Interviewer: What is the target?

Designer: A winged helix DNA-binding domain-containing protein from Pseudonocardiaceae.

Interviewer: And the site? Here are the sequences, each numbered sequentially.

Target: MSTAPRAVERPDDIPFQSMTELVGQWLAVRLRTFTSERPDPTDLLTELAFGSRIAREAMSGRWCVIAELLCTGAATSWTQLAAAMGVTPAAARDGFHQWLTNQRDLRRDTGTIGLSDEAATELDRLAGAVAW

Starting nanobody: QVQLVESGGGLVQAGGSLTLSCVASGRTFSIKVMGWFRQAPGKEREFVAAINFLVGRTNYADSVKGRFTISRDDAKNTVYLQMNSLKPEETAVYYCAAQTIGILTSNEKMYDYWGQGTQVTVSS

A model of the two together, with the target as the first chain:
Amino acid sequence: MSTAPRAVERPDDIPFQSMTELVGQWLAVRLRTFTSERPDPTDLLTELAFGSRIAREAMSGRWCVIAELLCTGAATSWTQLAAAMGVTPAAARDGFHQWLTNQRDLRRDTGTIGLSDEAATELDRLAGAVAW
Amino acid sequence: QVQLVESGGGLVQAGGSLTLSCVASGRTFSIKVMGWFRQAPGKEREFVAAINFLVGRTNYADSVKGRFTISRDDAKNTVYLQMNSLKPEETAVYYCAAQTIGILTSNEKMYDYWGQGTQVTVSS
Repeated sequence: MSTAPRAVERPDDIPFQSMTELVGQWLAVRLRTFTSERPDPTDLLTELAFGSRIAREAMSGRWCVIAELLCTGAATSWTQLAAAMGVTPAAARDGFHQWLTNQRDLRRDTGTIGLSDEAATELDRLAGAVAW
Repeated sequence: QVQLVESGGGLVQAGGSLTLSCVASGRTFSIKVMGWFRQAPGKEREFVAAINFLVGRTNYADSVKGRFTISRDDAKNTVYLQMNSLKPEETAVYYCAAQTIGILTSNEKMYDYWGQGTQVTVSS
């Protein structure tokens, strides 16, 4: 029996964990595949799954970073935020509003995670106060 | 649902120390930030400190920096507030708060779950 964790076949099979933990696990498997003359196909699939999960989490995590910038008053304009994201100001602002909607739905559906109506309303107010 | 229970409050002399703790129970896997607020009689509730569970990053009110330390038990959803060099004006009910989003902030509207509070009294 292998002493290693069972191979991960899909990003959704990876249990919830921090980005730091995800990157650490990806790096561990990447070091095995990168240094091997004949990488185990199971390791290659695991690397692919972790890499795909990391990309998804990094993209969704941008909205939490924007929320923090709004809450601290560090956000000066949607042009500034959009430049950091590599998108247009309209895409950044529209994406943030869609994220707020999704987080309210998540709270309604789960009762525990996501944003309360109060938190979402406050973030919407802060976002509306930021210049283009 | 998430429940927060504070403990460790009480009477202490000015210049003294006190440690508060807050234990989260229920669906605690979703908690990403925990923090402390306080409310003195006749005053608005104010931010004290918060900690992000992911990397242990902390945020403190300017009035407590260097004297208070927020920390987390790595094995549990428990946070501690070590309060040193206490002043009489820090007499207040201290509230534990938690959120599931991961925004390390002093804005109380971002915190979804609140404890019932523990009294800290600092005598002169």

Designer: The site spans helices and a loop from Gly111 to Ser116, met mostly by the nanobody's CDR3. All structures and outcomes here are computed, not measured. Each step is compared with the reference, the best design so far.

Interviewer: Asparagine in place of the binder's Leu54, with serine in place of Asp112, binds about like the reference. True or false?

Designer: True, as predicted. CDR2's position 54 loses target Ser18. In CDR3, serine gives up a salt bridge to target Arg107 and a hydrogen bond to Ser116, but hydrogen-bonds to Arg107, so the charge looks dispensable.

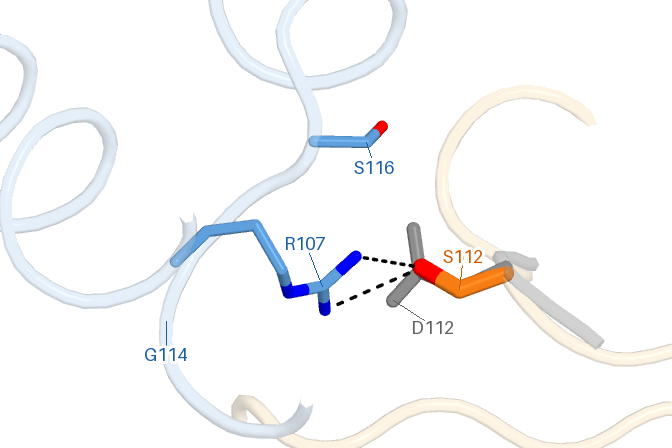
Serine in place of Asp112 near target Arg107 and Ser116, with the old side chain gray, the new orange and target residues blue. Each close-up shows one of several predicted models, with close polar atoms joined by dashes; the text counts only contacts that most of the models share.

Interviewer: Would leucine in place of Arg27, with histidine in place of Ile101, be preferred?

Designer: No, neither design is predicted to bind better. CDR1's position 27 still touches target Thr112. Histidine, in CDR3, keeps target Leu115 but loses Trp99 and Gly114, at no evident cost.

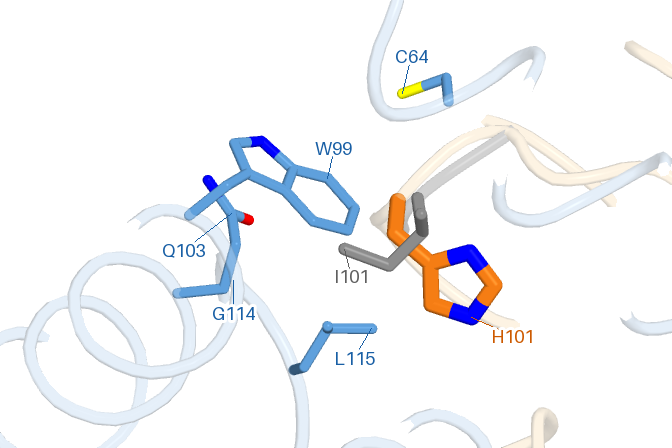
Histidine in place of Ile101, near target Trp99, Gly114 and Leu115.

Interviewer: Would tryptophan in place of Thr100 outcompete the reference?

Designer: Plausibly not; the predictions are evenly matched. Threonine hydrogen-bonds to target Arg107 and the backbone of Thr112 and Gly114. Tryptophan instead lies against Ile113 and Gly114, perhaps compensating with its broad ring.

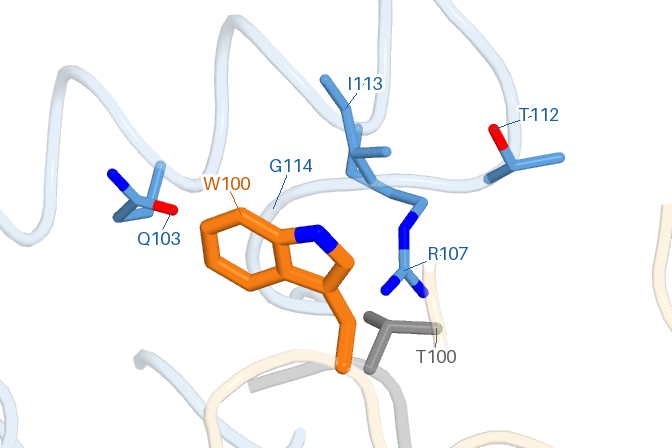
Tryptophan in place of Thr100, near target Arg107, Ile113 and Gly114.

Interviewer: How would you categorise asparagine in place of Leu54, with valine in place of Ile101?

Designer: Affinity-enhancing, by prediction, so this becomes the reference. Asparagine only grazes target Ser18, Met19 and Thr20, while valine keeps isoleucine's contacts with Trp99, Gly114 and Leu115. The smaller hydrophobic group may fit more comfortably, but neither mutation is isolated.

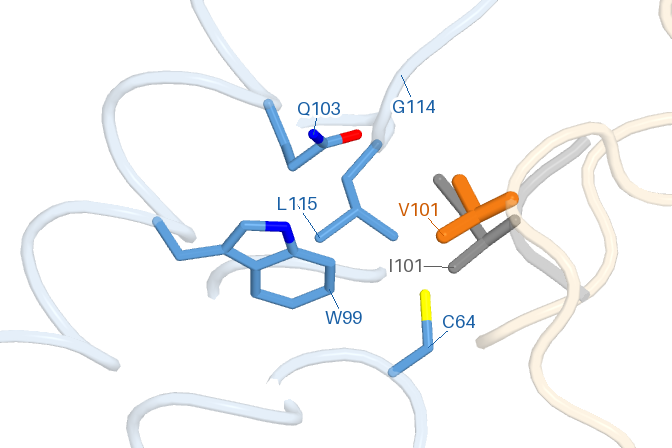
Valine in place of Ile101, near target Trp99, Gly114 and Leu115.

Interviewer: Does leucine in place of Val101, with alanine in place of Asp112, gain affinity?

Designer: No, predicted affinity falls sharply. Leucine keeps target Leu115 but trades Trp99 and Gly114 for Cys64. Alanine's side chain cannot hydrogen-bond and scarcely reaches Arg107, and the binder's Thr100 loses its bond to target Thr112. Either mutation could be responsible.

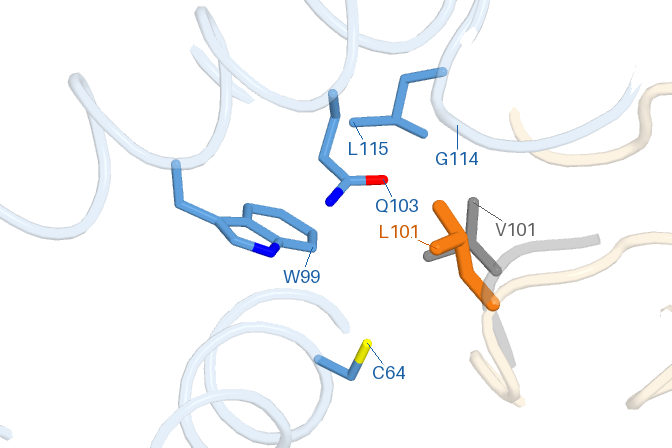
Leucine in place of Val101, near target Cys64, Trp99 and Leu115.

Interviewer: Histidine in place of Thr100, with threonine in place of Met110, matches the reference. True or false?

Designer: False; it is predicted to bind far worse. Histidine keeps only the hydrogen bond to target Thr112. Methionine, in CDR3, rests against target Cys71, Ala119, Glu122 and Leu123, whereas short, polar threonine just brushes the first two, probably leaving a largely hydrophobic patch underfilled.

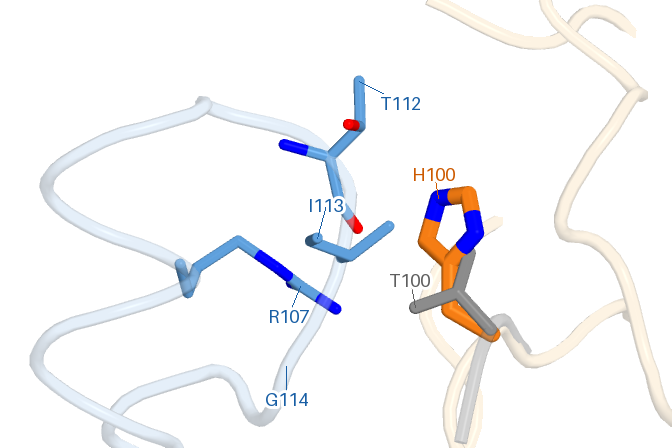
Histidine in place of Thr100, near target Arg107, Thr112 and Ile113.

Interviewer: Would tyrosine in place of Arg57, with serine in place of Asp112, be preferred?

Designer: No, they are predicted to bind similarly. CDR2 loses its salt bridge to target Glu68, but the backbone of the binder's Leu104 gains a hydrogen bond there, possibly offsetting that. Serine again bonds to Arg107.

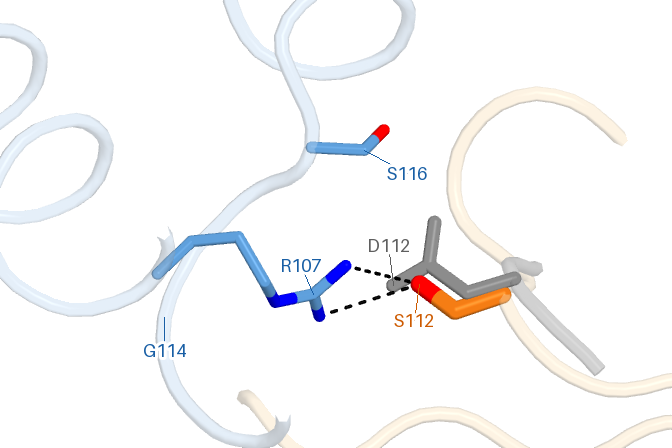
Serine in place of Asp112, near target Arg107 and Ser116.

Interviewer: Would arginine in place of Lys32 outcompete the reference?

Designer: Probably not; the prediction is a tie. In CDR1, both long, positive side chains lean on target Phe16.

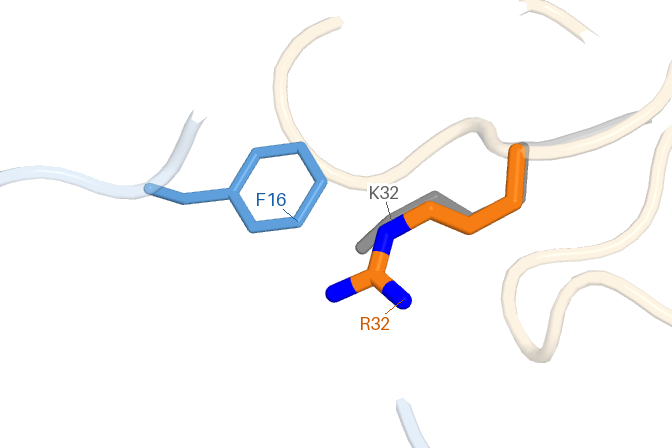
Arginine in place of Lys32, beside target Phe16.

Interviewer: How about glutamine in place of Thr100, with asparagine in place of Ile103?

Designer: Strongly affinity-reducing, by prediction. No reliable binding arrangement emerges, so new contacts are unknown. Isoleucine, in CDR3, lies against target Ala67 and Glu68, and a polar amide may suit that spot poorly, though glutamine could also contribute.

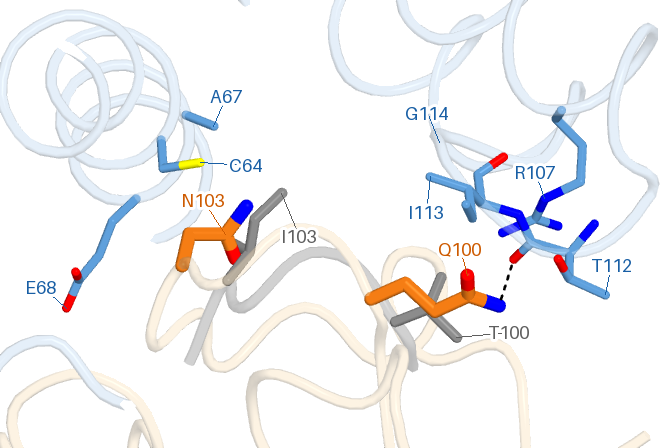
Glutamine in place of Thr100 and asparagine in place of Ile103, with target Ala67, Glu68, Arg107 and Thr112.

Interviewer: Does leucine in place of Val101, with methionine in place of Thr105, gain affinity?

Designer: No, a large loss is predicted, and the binder's placement is uncertain. Threonine, in CDR3, sits against target Cys71, where methionine might crowd. Leucine at 101 now features in two poor variants, though never alone.

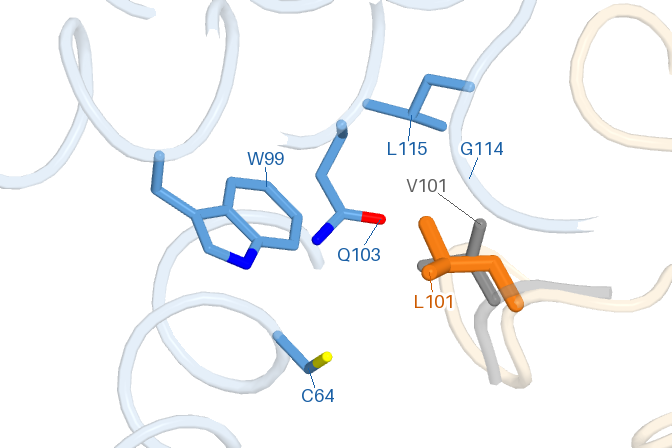
Leucine in place of Val101, with target Trp99, Gly114 and Leu115.

Interviewer: Leucine in place of Gln99, with serine in place of Asp112, equals the reference. True or false?

Designer: False; it is predicted to bind better and becomes the reference. CDR3's position 99 makes no lasting target contact either way. Serine bonds to target Arg107, and the binder's Leu104 backbone to Glu68, but both bonds appeared earlier without improvement, so contacts don't explain the gain.

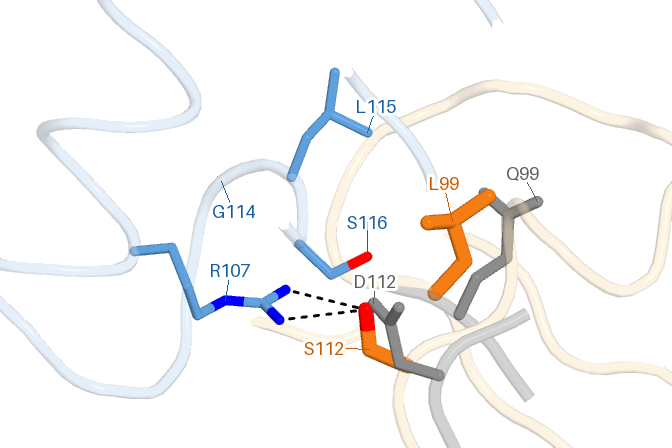
Serine in place of Asp112 and leucine in place of Gln99, with target Arg107 and Ser116.

Interviewer: Would glycine in place of both Leu104 and Ser112 be preferred?

Designer: No, the reference is predicted to bind far better. The hydrogen bonds to target Glu68 and Arg107 both disappear. Since the first uses the binder's backbone, glycine's flexibility may be unsettling CDR3.

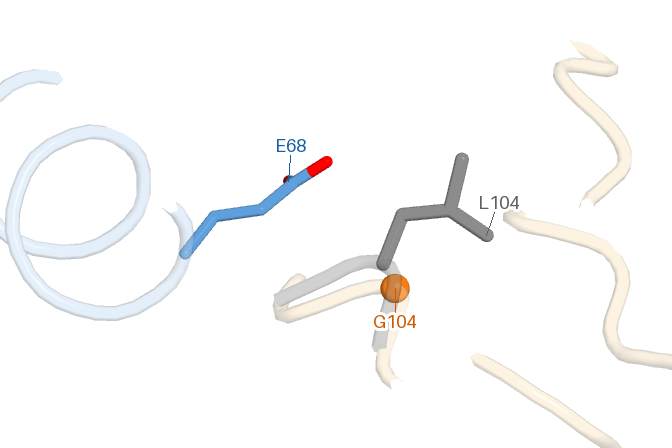
Glycine in place of Leu104, beside target Glu68.

Interviewer: Would leucine in place of Met110 outcompete the reference?

Designer: Plausibly yes; predicted binding improves, making this the reference. Leucine keeps target Cys71, Ala119 and Leu123 while releasing Glu122. A branched, less flexible hydrophobic side chain seems to suit this patch.

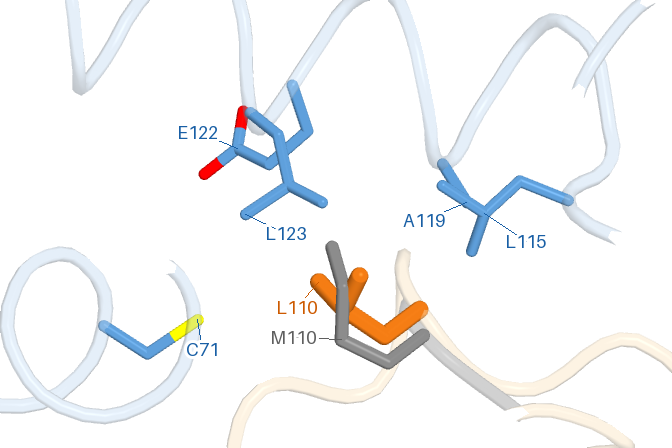
Leucine in place of Met110, near target Cys71, Ala119 and Leu123.

Interviewer: On this reference, how would you categorise arginine in place of Lys32?

Designer: Affinity-neutral, by prediction. Lysine now only skims target Phe16; arginine makes fuller contact without apparent benefit.

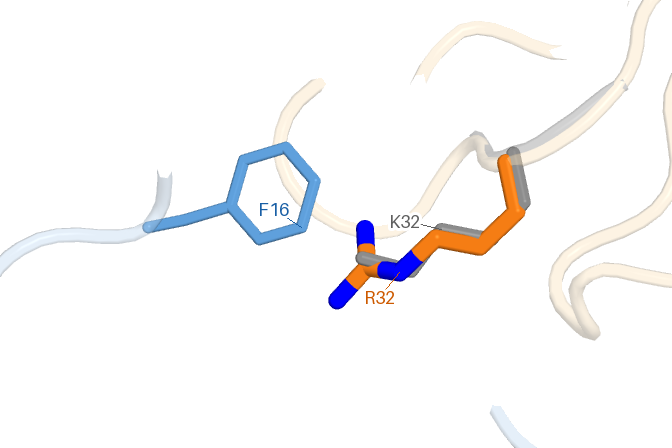
Arginine in place of Lys32, beside target Phe16.

Interviewer: Does leucine in place of Ile103, with threonine in place of Leu104, gain affinity?

Designer: No, predicted affinity drops steeply. Position 103 keeps target Ala67 and Glu68 but loses Cys64, position 104 loses its backbone bond to Glu68, and the binder's Thr105 leaves Cys71. This stretch appears sensitive to shape.

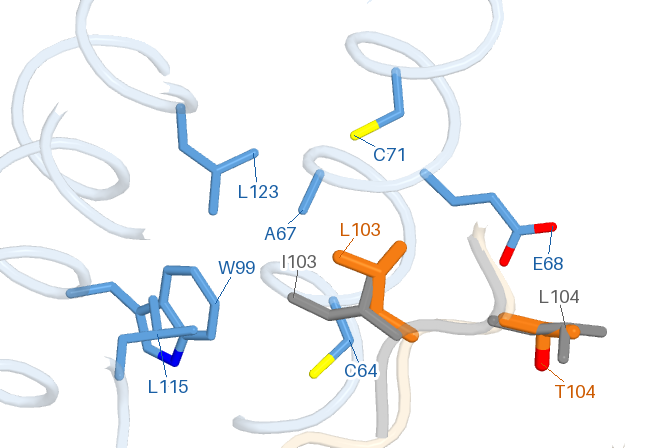
Leucine in place of Ile103 and threonine in place of Leu104, near target Cys64, Ala67, Glu68 and Cys71.

Interviewer: Which design is best overall?

Designer: The one carrying Asn54, Leu99, Val101, Leu110 and Ser112, predicted to bind far better than the start, with a confidently modelled interface.

Its sequence: QVQLVESGGGLVQAGGSLTLSCVASGRTFSIKVMGWFRQAPGKEREFVAAINFNVGRTNYADSVKGRFTISRDDAKNTVYLQMNSLKPEETAVYYCAALTVGILTSNEKLYSYWGQGTQVTVSS

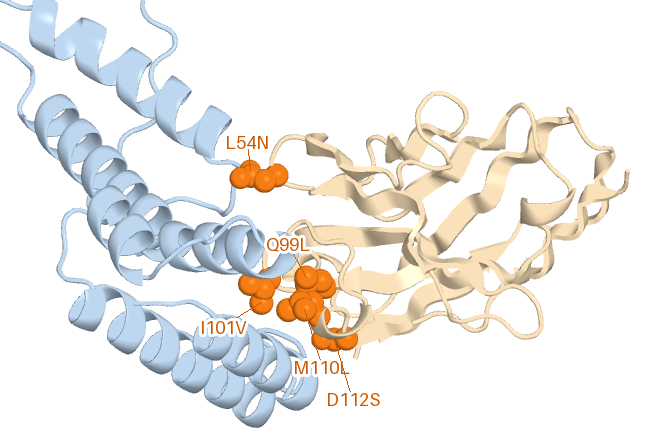
The final complex, with the target pale blue, the binder pale orange and changed side chains as orange spheres.

Interviewer: What does this target want from a binder?

Designer: The predictions favor a CDR3 with well-fitted hydrophobic side chains: Val101 against target Trp99, Gly114 and Leu115; Ile103 against Cys64, Ala67 and Glu68; and Leu110 against Cys71, Ala119 and Leu123. Around these, the binder's Thr100 and Ser112 hydrogen-bond to target Arg107, Leu104's backbone bonds to Glu68, and Asn107 and Lys109 engage Glu122. Position 112 seems to need a hydrogen-bonding group, though not a charge.

With the caveat that these mutations came in pairs, the predictions argue against leucine at 101, replacing Ile103 or Leu104, methionine at 105, threonine at 110, and alanine or glycine at 112.